The starting design is a 121-residue nanobody (VHH) modelled against a fasciclin domain-containing protein, where it lies across a patch of helices and adjoining loops.

Target sequence: MKNIKKLIFVCCSLMLVLNACKRDQYYTDGGLANPNWNGDMLNYLETKAVRFDTIAQIVKLAGLEDDFRKTDFTFFAPDDGVIKRTIGNMHTPGSLNWYLYTYSLGGKGDTVISLSQISPIVWRKYIQSFMFKGINKLKDYPQIDLSLRSIHPGALYYSYSGSVVNIGVSYASVNGVQYLGARTLEYSYIPDISHPDDNYYTNHIASSDIKPTNGVVHALQDQQYYFGYDIGNFINDVYNTGLGPKPE

Starting nanobody: QVQLVESGGGLVQPGGSLRLSCAASGFTFEEKAMYWVRQPPGKGLEWVSGINYDGGFAIYADSVEGRFTIIRDNDKKMVYLQMTSLKTEDTAVYYCAKGGFFNPKYQLAYEGQGTQVTVSS

In silico complex, binder last:
Amino acid sequence: MKNIKKLIFVCCSLMLVLNACKRDQYYTDGGLANPNWNGDMLNYLETKAVRFDTIAQIVKLAGLEDDFRKTDFTFFAPDDGVIKRTIGNMHTPGSLNWYLYTYSLGGKGDTVISLSQISPIVWRKYIQSFMFKGINKLKDYPQIDLSLRSIHPGALYYSYSGSVVNIGVSYASVNGVQYLGARTLEYSYIPDISHPDDNYYTNHIASSDIKPTNGVVHALQDQQYYFGYDIGNFINDVYNTGLGPKPE
Amino acid sequence: QVQLVESGGGLVQPGGSLRLSCAASGFTFEEKAMYWVRQPPGKGLEWVSGINYDGGFAIYADSVEGRFTIIRDNDKKMVYLQMTSLKTEDTAVYYCAKGGFFNPKYQLAYEGQGTQVTVSS
Repeated sequence: MKNIKKLIFVCCSLMLVLNACKRDQYYTDGGLANPNWNGDMLNYLETKAVRFDTIAQIVKLAGLEDDFRKTDFTFFAPDDGVIKRTIGNMHTPGSLNWYLYTYSLGGKGDTVISLSQISPIVWRKYIQSFMFKGINKLKDYPQIDLSLRSIHPGALYYSYSGSVVNIGVSYASVNGVQYLGARTLEYSYIPDISHPDDNYYTNHIASSDIKPTNGVVHALQDQQYYFGYDIGNFINDVYNTGLGPKPE
Repeated sequence: QVQLVESGGGLVQPGGSLRLSCAASGFTFEEKAMYWVRQPPGKGLEWVSGINYDGGFAIYADSVEGRFTIIRDNDKKMVYLQMTSLKTEDTAVYYCAKGGFFNPKYQLAYEGQGTQVTVSS
């Protein structure tokens, strides 16, 4: 009880100091006035169930529960919408279930109706493609402005699965003056490191610097992307490992 | 390089049994679904059976279901086809293949010579 009271007192003192100058930066710049979460990273995802319930289930299926409860890392959290879009249905061209229905071997026309039908190997690879070593908050990333790439290129980061993203801080203009406005993270998938400027998909961050007891979370904005970005790779990995049984 | 080596074929009578083997190398075998396909005389390739990466789920063509069993041994990097109640229409060259079992447009990676199964009186 005494140690908890000392921790609460110190945290309250730090929060008061950090909140003194810029309230509006709290929504778009999480560096100094970050949202602390009183639980581990997996608890955060489970509690924010509207956005992340499916992601939390996938973390468990991937065998990453202990990492998400105990280990320090930076997680760029995709939302449940990307999973729904990636799995899709037999009427949604380009989705997993459209491919499985259209190209079934032996006329067995099976689609995925449960996350458990996709192997833990696939789930782990694609969750790990959003996991990065170390704790990197918004302030720890370089500036990015791809219209001025030679000056503000961002930086390349390798995920736990070996995929590559360009991560950087973009700044809004204020009254026509560049780079004076709110800061946000940009998260850009790089499909081929030998051509880092090609086939680029950029996510913006909806909420940065979410601080659970372990690591840091940056919530990706709800955008039209697929889980792991290249849905062809995801579909091939599902085919390559085979589907498991439908649940009883 | 991916290598798949089939063996265990031969001449059997109708109603007989045979076990085919496939030795795999050159890829992470325990992470891949595996198949058996066959080519009957004068016909194209047809899919026979598939098994997922850990052996937890197998599927069969209707013509062989209940008679054939696909098995894998990930430690030895082997896949097997146990065939029983053989019929003359099972006569074919049998190949094992690597790849997804739900996408016939993707090239199944069969690299071996196959193994001949002949079912006749």

Residues are numbered sequentially along each chain, not by an antibody scheme. All structures and binding effects here are computed predictions rather than measurements.

In the binder's CDR1, Glu31 rests on target Ile121, Lys32 lies against target Asn240, and Ala33 makes a backbone-to-backbone hydrogen bond with that same asparagine. In CDR2, Asn52, Tyr53 and Phe57 follow the target from Thr241 to Pro245, where a helix gives way to a loop. Another target loop meets binder Asn103 through its Tyr103, and binder Trp47 through its Leu105 and Gly106. Target Lys108 forms a hydrogen bond with the backbone of binder Tyr60 and salt bridges with binder Asp62 and Glu65. Each candidate changes the binder and is compared with the baseline, meaning the best design so far.

Introducing N52L is predicted to lower binding to the target. Asn52 sits against target Gly242, and with leucine there the binder has no reliable placement. The side chains are similar in size, so this stretch of target backbone may prefer a polar amide to a hydrocarbon. The starting design remains the baseline.

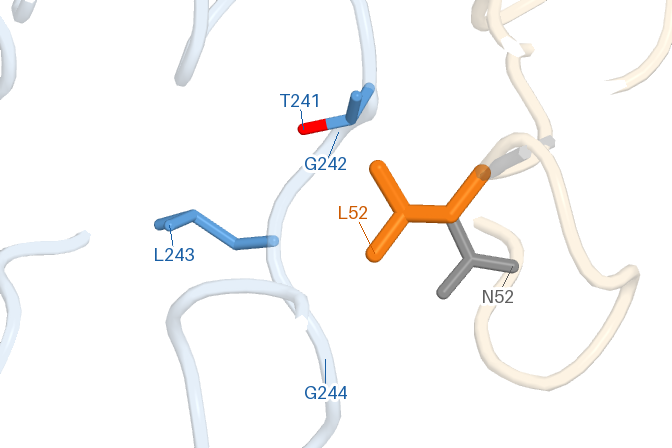
N52L laid onto the earlier pose, with the old side chain in gray, the new one in orange and target Thr241, Gly242, Leu243 and Gly244 in blue. Each close-up shows one of several predicted models, with close polar atoms joined by dashes; some don't hold up in repeat predictions, and the text doesn't count them.

In the presence of G100N, predicted binding appears enhanced. Gly100, in CDR3, only grazes target Tyr239 and Asn240. Asparagine keeps those light contacts and also brushes target Asn236. An amide plausibly suits this polar helix face, though such faint contacts do not fully explain the gain. G100N joins the baseline.

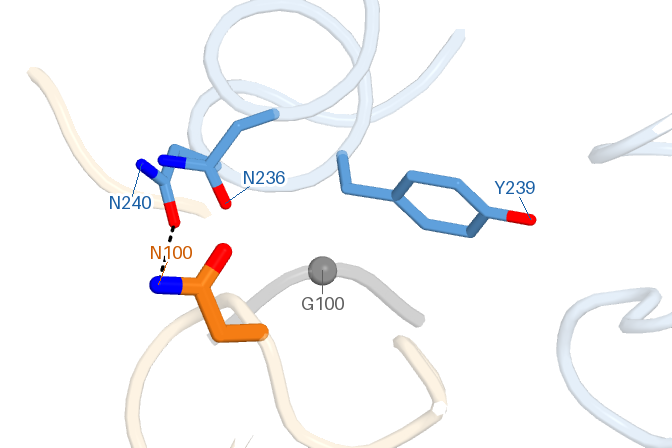
G100N beside target Asn236, Tyr239 and Asn240.

If the binder takes on F57G, its modelled engagement with the target will likely be severely impaired. The Phe57 ring covers target Gly244 and Pro245, a natural pairing because aromatic faces sit well against proline. With glycine, no dependable binding arrangement emerges, perhaps because the change removes that cover and loosens CDR2. It is not kept.

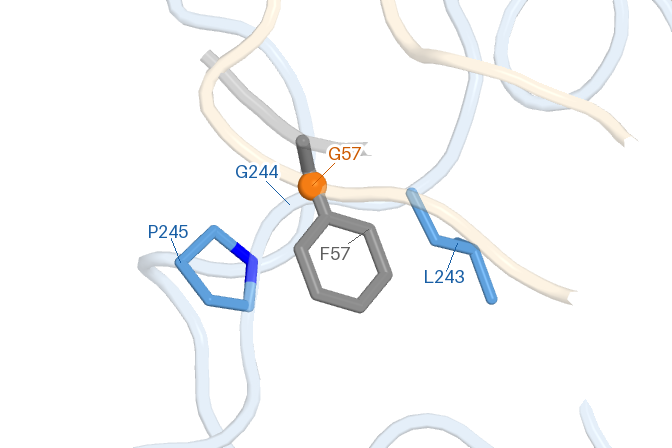
F57G beside target Leu243, Gly244 and Pro245.

Y53N seems to hurt predicted binding badly. Tyr53 lies against target Ser119, Ile121 and Thr241, and its backbone hydrogen-bonds to that of Thr241. The asparagine candidate cannot be placed with any certainty. Although the backbone bond remains chemically possible, the shorter side chain probably cannot span these separate target segments. Tyr53 stays.

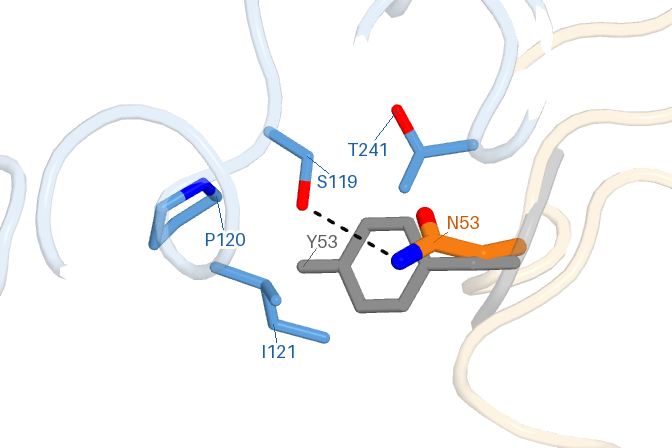
Y53N beside target Ser119, Pro120, Ile121 and Thr241.

Here F57W sharply lowers computed binding. Tryptophan is aromatic too, yet the fit of Phe57 on target Gly244 and Pro245 gives way to an ill-defined complex. The larger indole may be hard to accommodate against this loop. The baseline is unchanged.

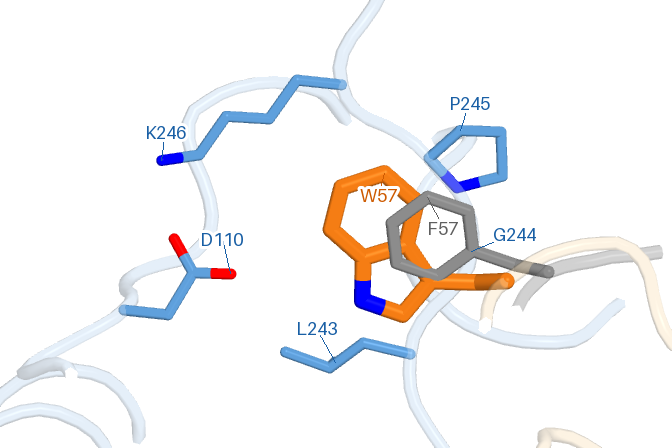
F57W with target Asp110 and the stretch from Leu243 to Lys246.

Introducing Y35F, Y53R and Y106H together is expected to lower binding greatly. In the baseline, binder Tyr35 leans on target Leu105, binder Tyr53 spans target Ser119, Ile121 and Thr241, and binder Tyr106 has no lasting contact. The candidate has no trustworthy placement and is dropped. A flexible, charged arginine could be a poor substitute for the ring beside Ile121, but the effects of the three changes cannot be separated.

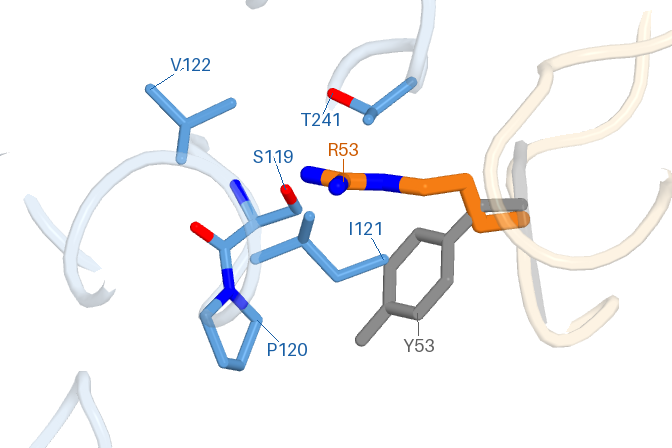
Y53R laid onto the earlier pose, near target Ser119, Pro120, Ile121, Val122 and Thr241.

In the presence of Y35F, N52Y and F57L, modelled binding appears much diminished. The original residues meet target Leu105, Gly242 and the Gly244–Pro245 pair, respectively, and the new complex is too uncertain to show what replaces those contacts. Tyrosine at binder position 52 might crowd the target loop, although any of the changes could contribute. None is carried forward.

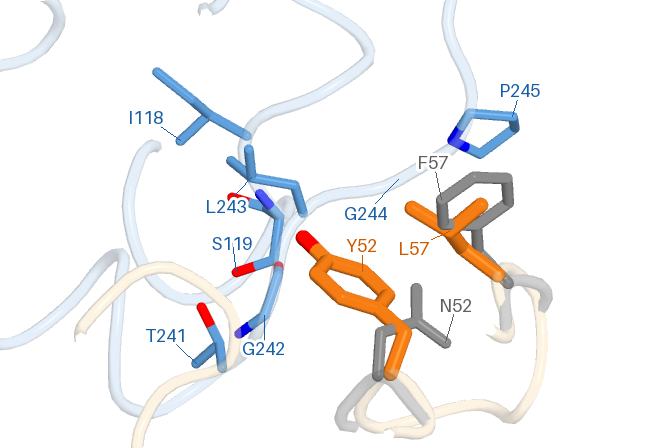
N52Y and F57L laid onto the earlier pose, near target Ile118, Ser119 and Thr241 through Pro245.

If the binder takes on F57T, its engagement is predicted to be heavily impaired. The ring that covers target Gly244 and Pro245 is gone, and the binder finds no clear seat. Threonine branches close to the backbone and may be the wrong shape for this spot. The baseline keeps Phe57.

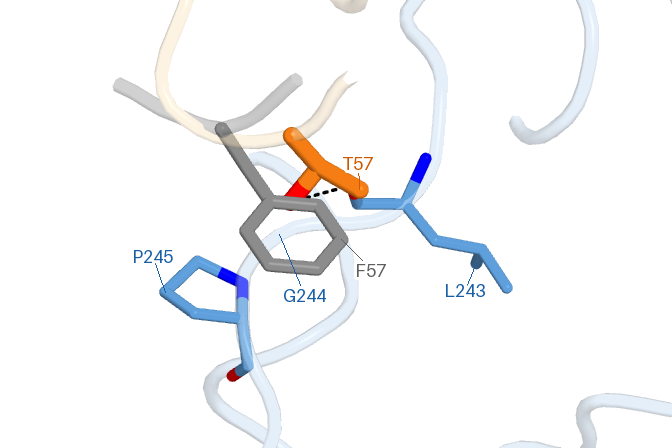
F57T beside target Leu243, Gly244 and Pro245.

P104K seems to hurt computed binding. Pro104, in CDR3, rests on target Tyr103. Lysine lies against target Tyr99 instead, and binder Tyr106 picks up a contact with target Leu105. The long, charged side chain may reposition CDR3 at a cost that the new contacts do not repay. The change is set aside.

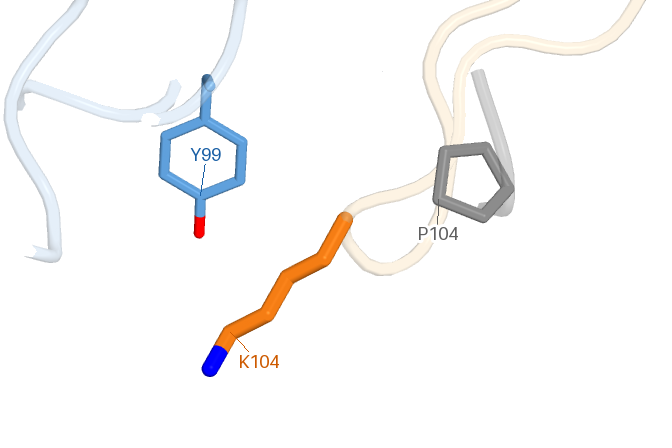
P104K beside target Tyr99, with the old binder laid onto the new pose.

Here N52L, F57N and G99Y together lower predicted binding by a wide margin. In the baseline, binder Asn52 meets target Gly242, binder Phe57 covers target Gly244 and Pro245, and binder Gly99 just reaches target Asn240. The candidate settles into no convincing arrangement and is discarded. N52L is already unfavorable alone, in the starting design, and this result cannot tell us what either of the other changes does individually.

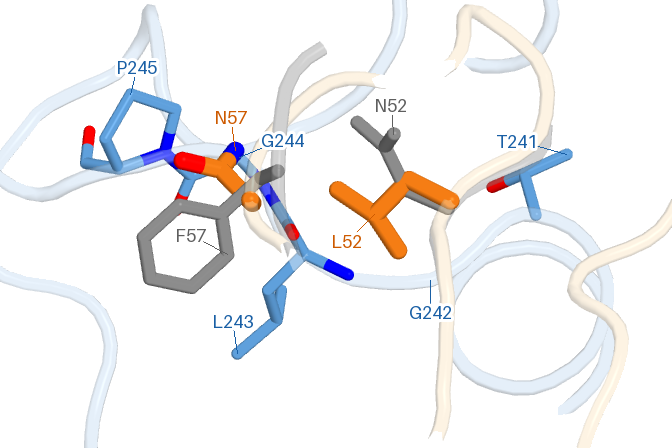
N52L and F57N laid onto the earlier pose, along target Thr241 through Pro245.

Introducing N52F, N103E and Y106F is predicted to weaken binding substantially. Of these binder positions, only Asn52 has a steady contact in the baseline, with target Gly242, and the candidate's own contacts are unresolved. That makes added bulk at position 52 a suspect, though the CDR3 changes could act through loop shape or charge. The baseline stands.

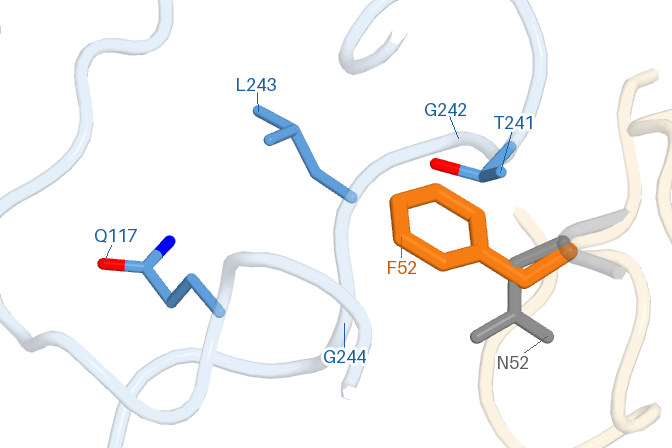
N52F laid onto the earlier pose, near target Gln117 and Thr241 through Gly244.

In the presence of A33Y, computed binding appears greatly diminished. Ala33 tucks against target Thr241 while its backbone bonds to that of target Asn240. With tyrosine, the binder has no well-defined position on the target. Main chains this close probably leave room for a methyl group but not a ring, and Ala33 is retained.

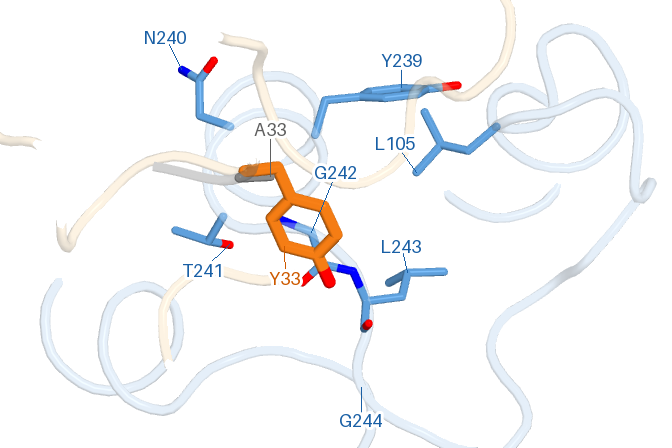
A33Y laid onto the earlier pose, near target Leu105 and Tyr239 through Gly244.

If the binder takes on Y35N, F57S and P104G, its modelled engagement will likely be enhanced. All three residues become smaller. Asn35 only skims target Leu105, where Tyr35 sits snugly, and Ser57 still lies against target Gly244 and Pro245. Gly104 trades the proline's contact with target Tyr103 for a light touch on that residue and target Tyr99.

The added contacts are elsewhere: binder Asn52 reaches target Leu243, binder Phe101 meets target Asn236, and binder Tyr106 settles on target Leu105. Trimming side chains and freeing CDR3 may let neighboring residues seat more closely. No single change can take the credit, and since glycine and threonine fare badly at position 57, serine may depend on its companions. All three enter the baseline.

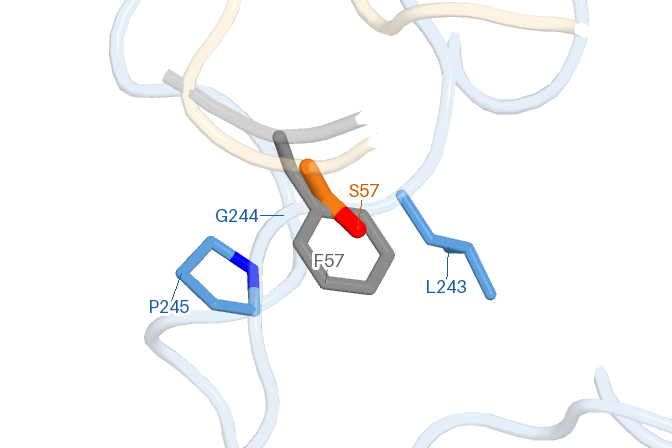
F57S beside target Leu243, Gly244 and Pro245.

S57N seems to help predicted binding. Asparagine keeps the serine's contacts with target Gly244 and Pro245 and adds a hydrogen bond to the backbone of target Leu243. Loops often leave backbone groups free to pair, and the longer reach of the amide is a likely source of the gain. Asn57 also appears in the unfavorable candidate with N52L and G99Y, so its value seems to depend on its surroundings. S57N is carried forward.

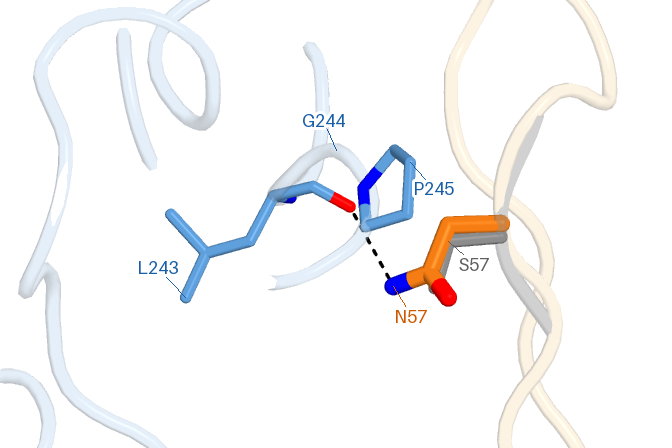
S57N beside target Leu243, Gly244 and Pro245.

Here N52F, on its own, lowers computed binding steeply. Asn52 fits against target Gly242 and Leu243, and phenylalanine touches these as well as target Ser119, Thr241 and Gly244. The wider contact does not itself explain the loss. One reading is that the ring crowds the loop and covers polar groups without offering them hydrogen bonds. Asn52 stays.

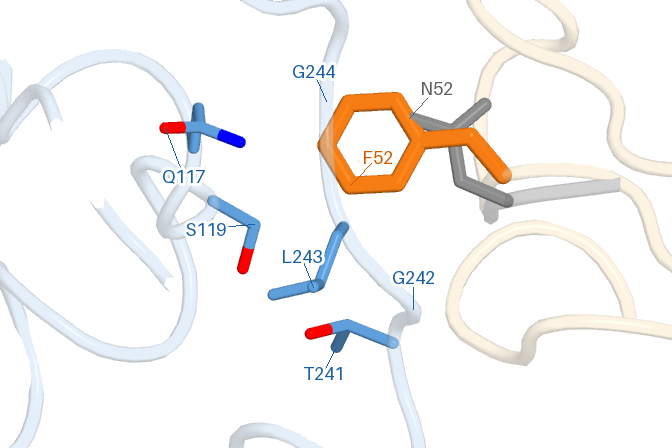
N52F among target Gln117, Ser119 and Thr241 through Gly244.

The best design in the series carries Y35N, F57N, G100N and P104G. Its predicted binding is far better than that of the starting design, and its modelled interface is well defined.

Final nanobody: QVQLVESGGGLVQPGGSLRLSCAASGFTFEEKAMNWVRQPPGKGLEWVSGINYDGGNAIYADSVEGRFTIIRDNDKKMVYLQMTSLKTEDTAVYYCAKGNFFNGKYQLAYEGQGTQVTVSS

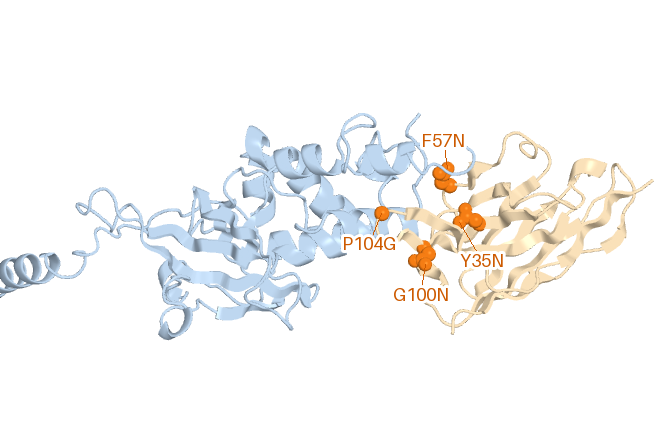
The whole final complex, with the target in pale blue, the binder in pale orange and the side chains that differ from the start as orange spheres.

Against this target, the predictions favor a binder that closely follows the target backbone from Asn240 to Pro245. On the binder, that means a small Ala33 bonded to target Asn240, a compact, polar Asn52 against target Gly242 and Leu243, and an aromatic Tyr53 linking target Thr241 to the Ser119–Ile121 segment. In the company of Asn35 and Gly104, position 57 does best with an asparagine that bonds to the backbone of target Leu243.

In CDR3, they favor asparagine over glycine at position 100, and an arrangement that seats the Phe101 ring on target Tyr99, Ile235, Asn236 and Tyr239. Target Leu105 is covered by the large, mostly hydrophobic side chains of binder Trp47, Tyr106 and Leu108. Binder Tyr60 and the acidic Asp62 and Glu65 hold target Lys108 in both the starting and final designs, though no candidate tests them.

The predictions disfavor bulk at binder position 33, hydrophobic or aromatic residues at 52, loss of the ring at 53, lysine at 104, and glycine, threonine or tryptophan as lone replacements for Phe57. Here, a side chain that matches the local shape and polarity appears to be worth more than one that simply touches more of the target.